Side-chain swaps in a minibinder against an electron transfer flavoprotein alpha/FixB family protein

The starting design is a 94-residue minibinder that lays one strand and one helix against its target, an electron transfer flavoprotein subunit alpha/FixB family protein from Betaproteobacteria. All structures and outcomes described here are computed predictions, not laboratory measurements.

Target sequence, possibly a single domain of the protein: MKHILVIAKHNQAEALRVAAGLTLLNDAVRVIVPGPLAQTPAVTEQTEVLDFAEVPCEELADAPAPAAVIATAILESQVLYVI

Starting design: GGTKVVEAKSPVDPEEAFDIVKQLFKKLRKDYDEDLILKQNIRVGNKVLIYEFIITKEEVTIIVKDKNGKELKRETVKSVKELEEFFEKLAKNN

Backbone model:
Amino acid sequence: MKHILVIAKHNQAEALRVAAGLTLLNDAVRVIVPGPLAQTPAVTEQTEVLDFAEVPCEELADAPAPAAVIATAILESQVLYVI
Amino acid sequence: GGTKVVEAKSPVDPEEAFDIVKQLFKKLRKDYDEDLILKQNIRVGNKVLIYEFIITKEEVTIIVKDKNGKELKRETVKSVKELEEFFEKLAKNN
Repeated sequence: MKHILVIAKHNQAEALRVAAGLTLLNDAVRVIVPGPLAQTPAVTEQTEVLDFAEVPCEELADAPAPAAVIATAILESQVLYVI
Repeated sequence: GGTKVVEAKSPVDPEEAFDIVKQLFKKLRKDYDEDLILKQNIRVGNKVLIYEFIITKEEVTIIVKDKNGKELKRETVKSVKELEEFFEKLAKNN
């Protein structure tokens, strides 16, 4: 079991889709979204997939120190995706 | 202690790489009991090269490798300011 962190920075729909797919290999996947989640059908569809797959998804739009949260998350992981 | 390895599977641009490495360096300086190796592909213009960052409490060693893992360049910086200067030069050379 690998701990995989996906950071949805540039293309939220693609990042969320990749995160959902990574769960198929018995790995522990978590998602961090630095900005607010977009209210588009493509993003909403993928958040529903992640909820079904029980993938933690943390939105940092209002966090006081988002970079520090990301750094801690990286240190807790073994594989990193920034998408 | 020990050494933790994190593999970044997607390329980033130099500004994003700086943000990541800077925050990891600051975190390790405070209270972390491990050294960290971050393997990160960085896109500079049309090229993507493999970077290894060996991050300790005291310094960051930056190793540039080709696709076969051959070391092309090595540099050590000892402050966040020197790290910033490294990435500013990297971004301007694309």

The binder's first strand and the loop after it pair with the target's last strand. Binder E7 and K9 share backbone hydrogen bonds with target L80, E7 also pairs with target Q78, and binder S10 bonds to the backbone of target V82. Alongside, binder V6, A8 and V12 rest on target I74, L80 and V82, respectively.

The binder's first helix sets Q23, L24 and K27 against the target helix that carries A67 to L75, while binder E16 reaches the target's K9 and H10 loop. Binder K4, L24, K27, Y32 and L36 gather around target L75. Each variant is built on and compared with the working design, meaning the best one so far.

1. S10M, in the loop after the first strand, and K27Q, in the first helix, are together predicted to be strongly deleterious. Binder S10 had bonded to target V82, and K27 had met target T72 and L75. Now the binder shifts: the methionine finds no lasting partner, the glutamine makes a backbone hydrogen bond with target K9, and binder K4, V12 and L24 lose contacts. Neither swap can be singled out as the cause.

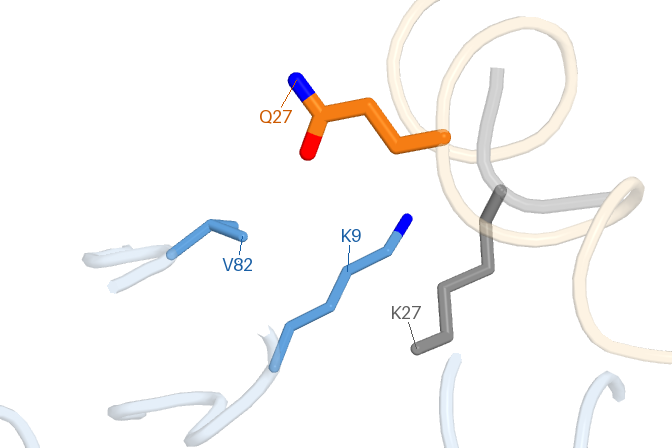
K27Q with target K9 and V82, the old binder laid onto the new pose, showing the old side chain in gray, the new one in orange and target residues in blue. Here and below, any dashes link polar atoms that lie close in one sampled model; some don't hold up in repeat predictions, and the text doesn't count them.

2. Combining L24T in the first helix with Q40N in the second strand is predicted to diminish binding sharply. Binder L24 had covered target A71, I74 and L75, whereas Q40 only grazed target L80. The variant cannot be placed reliably, so its contacts are unknown, but a small polar threonine is plausibly a poor match for that hydrophobic patch.

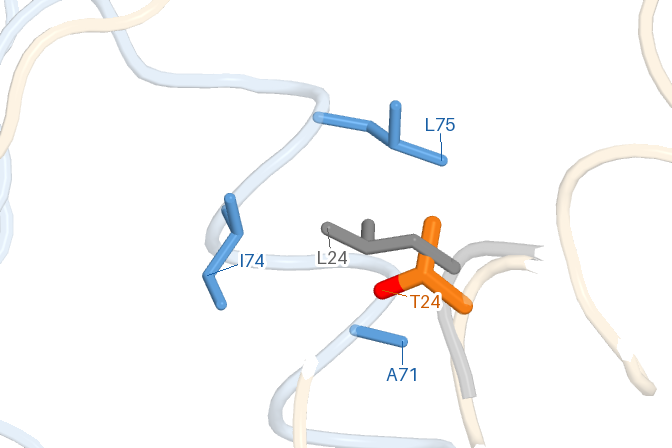
L24T beside target A71, I74 and L75, with the variant laid onto the earlier design's pose.

3. For A8F in the first strand with I20R in the first helix, the prediction is a large loss of binding. Binder A8 had sat against target L80, with I20 lightly brushing target I74 and V82. No dependable pose emerges. A bulky ring may crowd the paired strands, and arginine would bring a charge to a nonpolar surface, so either swap could be responsible.

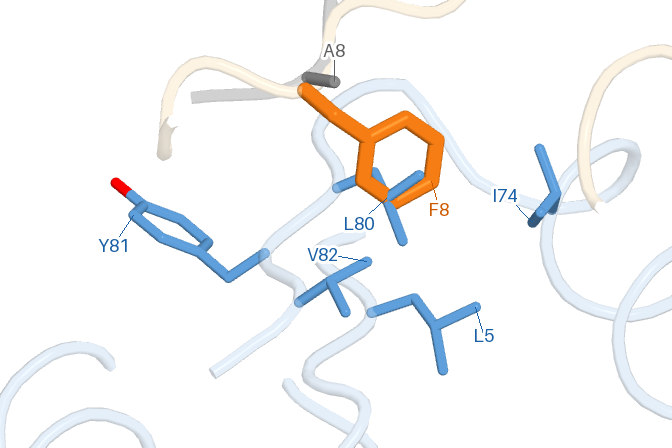
A8F among target L5, I74, L80, Y81 and V82, with the variant superposed on the earlier design's pose.

4. The variant carrying I20L in the first helix and L36I in the second strand is predicted to be highly deleterious. Binder L20 settles against target I70 and I74, where isoleucine made only light contact with the target. Binder I36 stays on target L75, and K27 gains target A71. These contacts do not explain the loss.

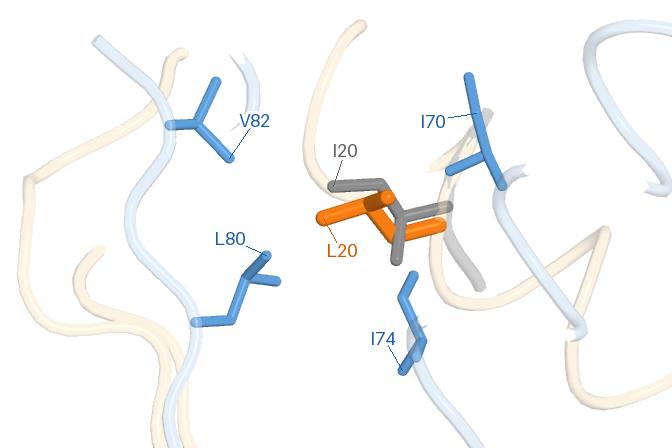
I20L with target I70, I74, L80 and V82.

5. Predicted binding falls steeply with the loop swap S10N and the first-helix swap E16Q. Binder S10 had bonded to the backbone of target V82, and E16 had formed a salt bridge with target K9 and a hydrogen bond with target H10. The variant's placement is too uncertain to yield contacts. Glutamine keeps the shape of glutamate but lacks its charge, making the salt bridge a suspect, although S10N may contribute.

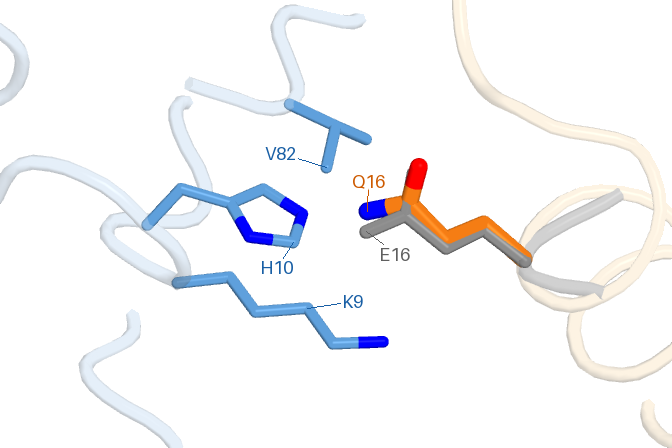
E16Q near target K9, H10 and V82, with the variant laid onto the earlier design's pose.

6. E16D and K22E, both in the first helix, are predicted to boost binding. The shorter aspartate preserves the salt bridge to target K9 and the hydrogen bond to target H10, and binder D19 now forms its own salt bridge with that lysine. Binder position 22 has no stable partner before or after. A pair of carboxylates around target K9 is a reasonable explanation, though the swaps are not tested separately. Both enter the working design.

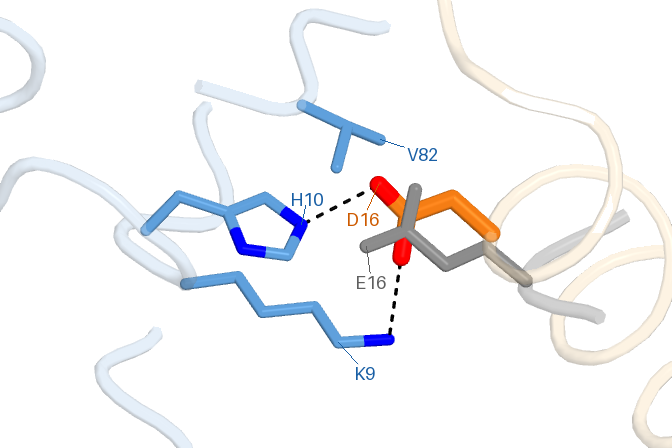
E16D with target K9, H10 and V82.

7. The first-helix pair D19E and L28V is predicted to be beneficial. Binder E19 retains the salt bridge with target K9, perhaps reaching it more comfortably with an extra methylene. V28 gives up the leucine's faint contact with target L75, and binder S10 comes to lie against target Y81. The gain cannot be assigned to one swap, and both are carried forward.

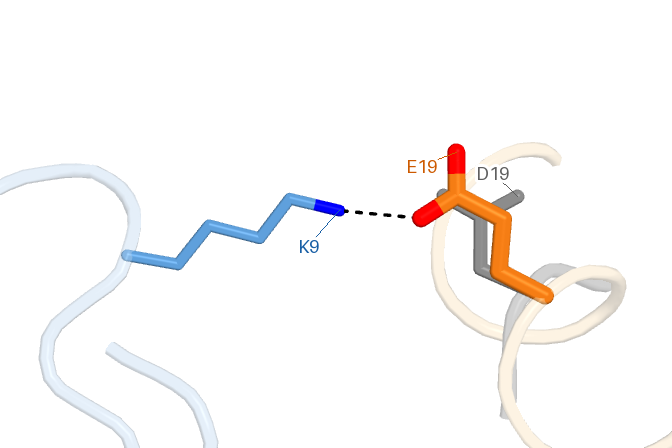
D19E with target K9.

8. A boost in binding is predicted for L36V with N41P, both in the second strand. The smaller valine still meets target L75, neither residue at binder position 41 engages the target, and binder S10 loses its contact with target Y81. The contacts offer no clear reason for the gain, although proline might help by restricting the binder's backbone. The working design takes both swaps.

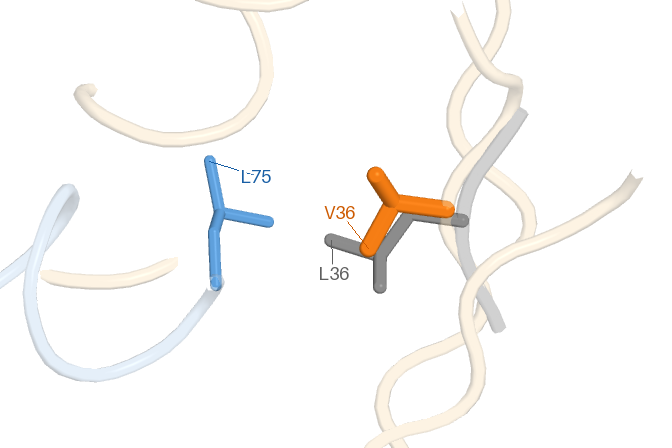
L36V with target L75.

9. Introducing D16I and L24F into the first helix is predicted to be strongly deleterious. Binder I16 remains against target K9 and H10 but can form neither the salt bridge nor the hydrogen bond. F24 covers target A71, I74 and L75, as leucine did. The lost polar interactions are the more visible explanation, though the larger ring may also fit less well.

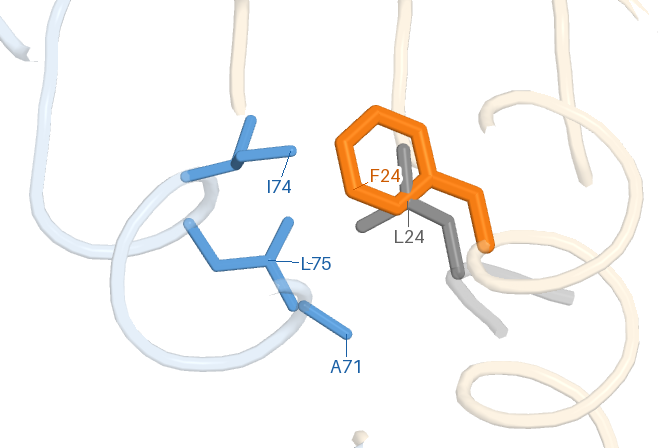
L24F with target A71, I74 and L75.

10. D16Q in the first helix, joined by Y32D in the following loop, is predicted to diminish binding greatly. Binder Q16 still bonds to target H10 but lets go of target K9. D32 loses the tyrosine's contact with target L75, and binder K27 no longer bonds to target T72. This again suggests a need for an acid at binder position 16, although a carboxylate near a hydrophobic patch could carry its own cost.

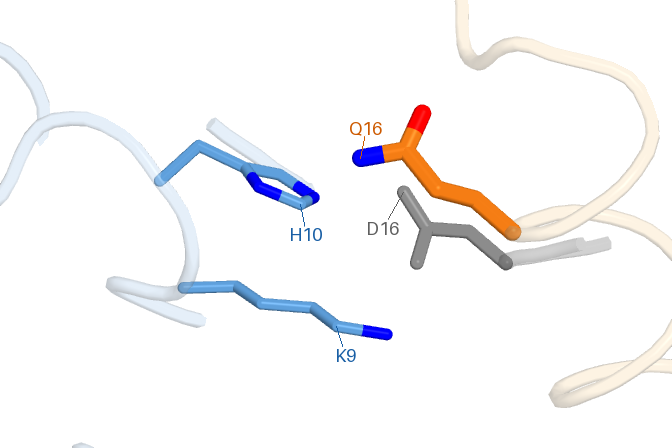
D16Q with target K9 and H10.

11. The binder loop swaps K9V and Y32I are predicted to be neutral. Valine keeps the backbone hydrogen bond with target L80 and the contact with target Y81, while dropping target V79. Isoleucine only skims target L75, where tyrosine had rested. Strand pairing uses main-chain atoms, which probably explains the tolerance at binder position 9. The working design is unchanged.

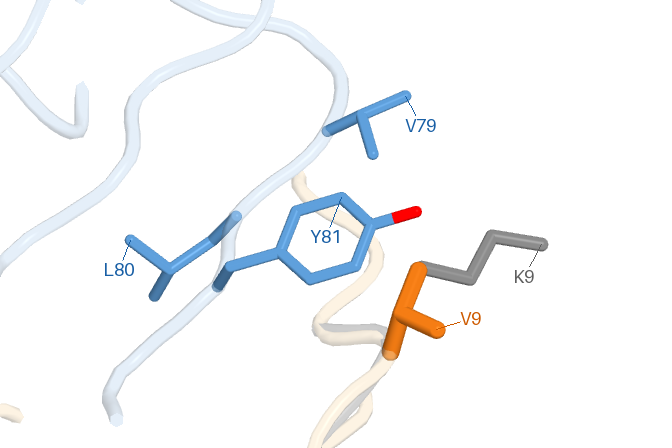
Binder K9V with target V79, L80 and Y81.

12. With E59G in the fourth strand and E84K in the second helix, predicted binding stays about the same. Neither binder position has a lasting contact with the target before or after, so these changes in charge presumably fall too far from the interface to matter. Neither is kept.

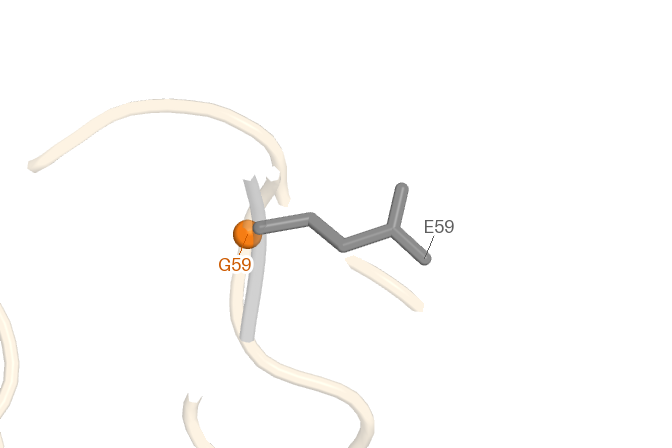
E59G, with no target residue close enough to be drawn.

13. K26L and R29M, in the first helix, have a neutral predicted effect. Although this helix forms much of the interface, neither the charged originals nor their hydrophobic replacements steadily touch the target. The added nonpolar surface apparently has nothing to cover, and the variant is set aside.

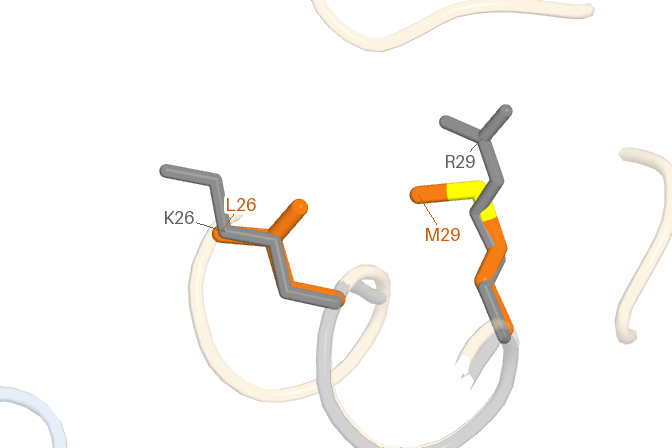
K26L and R29M, with no target residue near enough to appear.

14. Pairing T3E, in the N-terminal loop, with the fourth-strand swap E59G is predicted to make little difference. Both binder positions stay out of regular contact with the target, consistent with a peripheral role. The working design remains as it was.

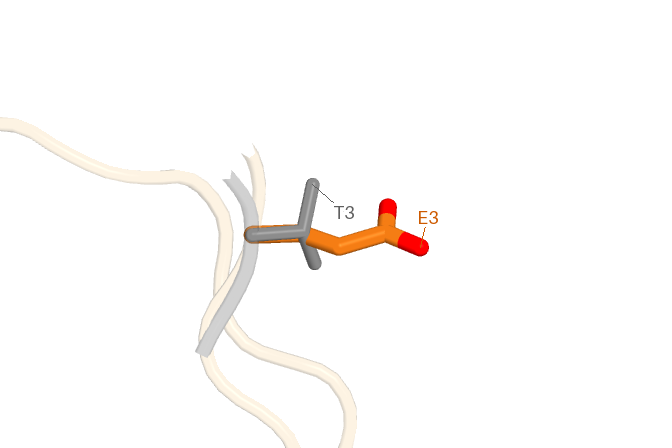
T3E, with no target residue within drawing range.

15. I20Q with L24M, a turn apart in the first helix, is predicted to be deleterious. In the working design, binder I20 lies against target I74, and L24 spans target A71, I74 and L75. Glutamine merely grazes target I74, L80 and V82, while methionine holds only target L75. Thinner hydrophobic cover over target A71 and I74 is the likely cost.

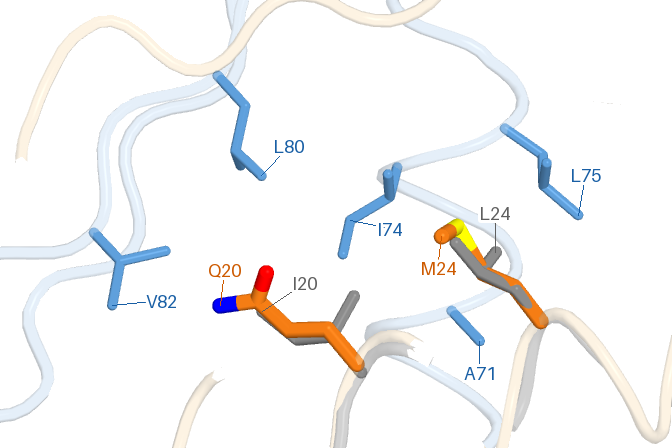
L24M and I20Q with target A71, I74, L75, L80 and V82.

16. The prediction for the loop swap S10V with the first-helix swap K27L is neutral. Valine trades the serine's hydrogen bond to target V82 for nonpolar contact with target Y81 and I83. Leucine stays on target A71 but loses the lysine's contact with target L75 and its bond to target T72. Either those hydrogen bonds contribute little or the new packing offsets their loss. The swaps are not adopted.

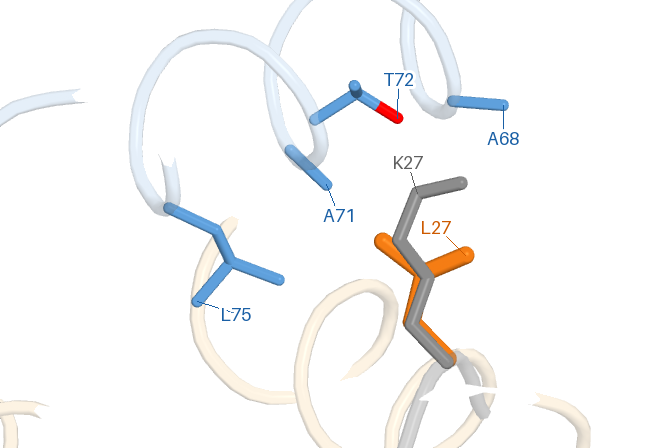
K27L with target A68, A71, T72 and L75.

17. Q23D in the first helix and Y32I in the following loop leave predicted binding essentially level. Binder position 23 goes from resting on target A67 to brushing A67 and A71, and position 32 loosens its hold on target L75. Binder K27 also slips off target L75, while S10 gains target Y81. The weakened contacts appear to be secondary, and the working design stands.

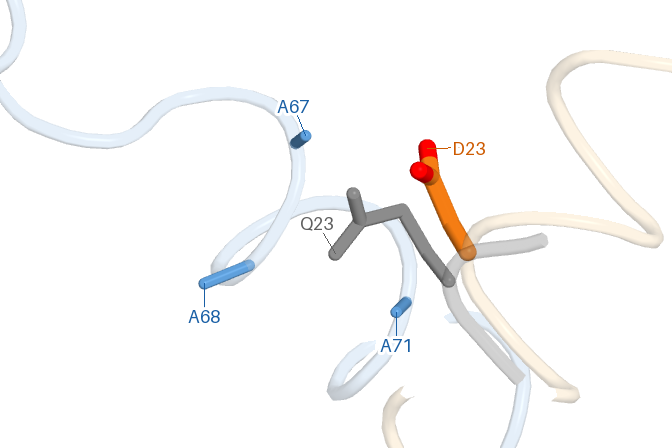
Q23D with target A67, A68 and A71.

18. Making E7G in the first strand and K27V in the first helix is predicted to be neutral. Glycine preserves the backbone hydrogen bonds with target Q78 and L80, which need no side chain. Valine cannot bond to target T72 and scarcely reaches target A71 and L75, while binder S10 picks up target Y81. Lysine thus seems replaceable at binder position 27, but neither swap is retained.

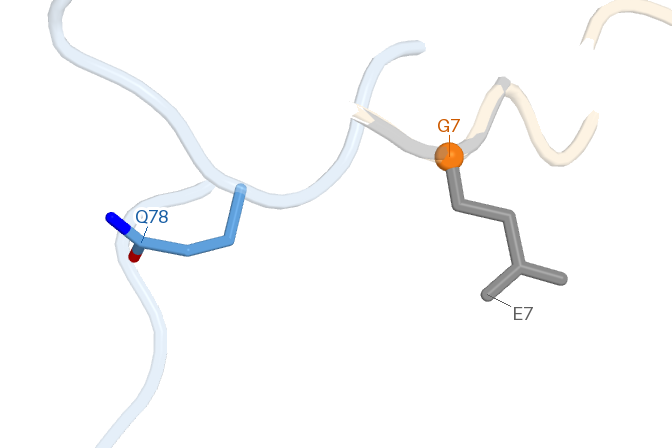
E7G with target Q78.

19. K27I in the first helix, combined with the second-strand reversion P41N, is predicted to diminish binding. Isoleucine keeps the lysine's contacts with target A71 and L75 but not the bond to target T72. Binder position 41 stays off the target, and S10 gains target Y81. Since variants with leucine or valine at binder position 27 lose the same bond without penalty, removal of the proline is a plausible cause, though no variant isolates it.

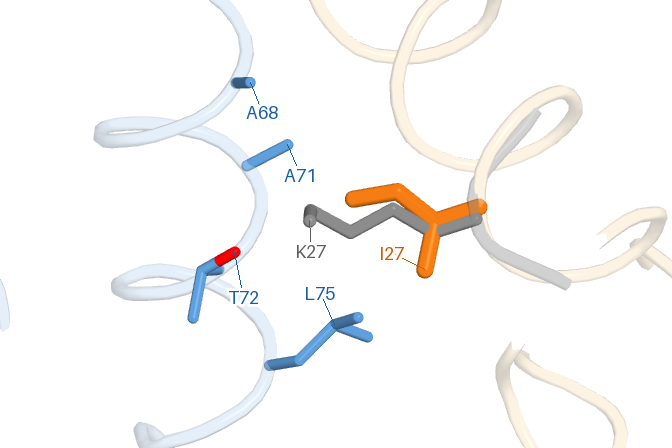
K27I with target A68, A71, T72 and L75.

The best design overall is variant 8, which carries E16D, D19E, K22E, L28V, L36V and N41P. It is predicted to bind far better than the starting design, and its interface is modelled with confidence.

Final design: GGTKVVEAKSPVDPEDAFEIVEQLFKKVRKDYDEDVILKQPIRVGNKVLIYEFIITKEEVTIIVKDKNGKELKRETVKSVKELEEFFEKLAKNN

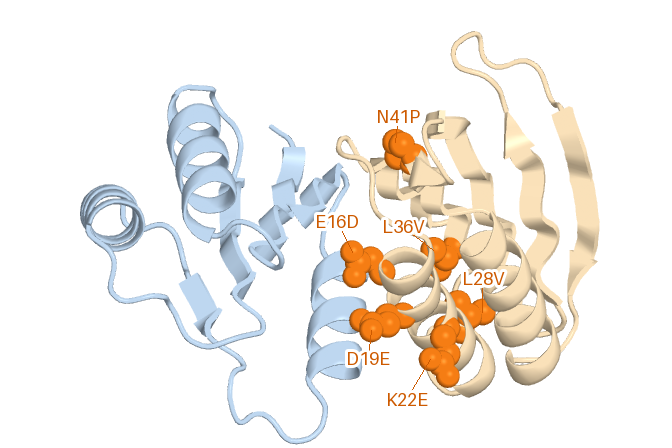
The whole final complex, with the target in pale blue, the binder in pale orange and the side chains that differ from the start as orange spheres.

Against this target, the predictions favor a binder that combines strand pairing, hydrophobic cover and an acidic patch. Binder positions 7 and 9 pair with target Q78 and L80 through the backbone and tolerate the side-chain changes tried, while nonpolar V6, A8 and V12 line the junction. Binder I20 and L24 are the preferred cover for target A71, I74 and L75, with K4 and V36 also closing around L75. Acids at binder positions 16 and 19, aspartate and glutamate in the best design, share target K9, and D16 also bonds to target H10. Proline at binder position 41 accompanies better predictions without touching the target.

The predictions argue against removing the charge at binder position 16, placing a bulky ring at position 8, or replacing I20 or L24, even with other hydrophobic residues. Binder positions 10, 23, 27 and 32 accept some replacements, although S10M, S10N, K27Q and Y32D each occur in a variant with a large predicted loss, as does L36I. Because all swaps come in pairs, these preferences are inferences from patterns across variants, and they are firmest at binder positions 16, 20 and 24.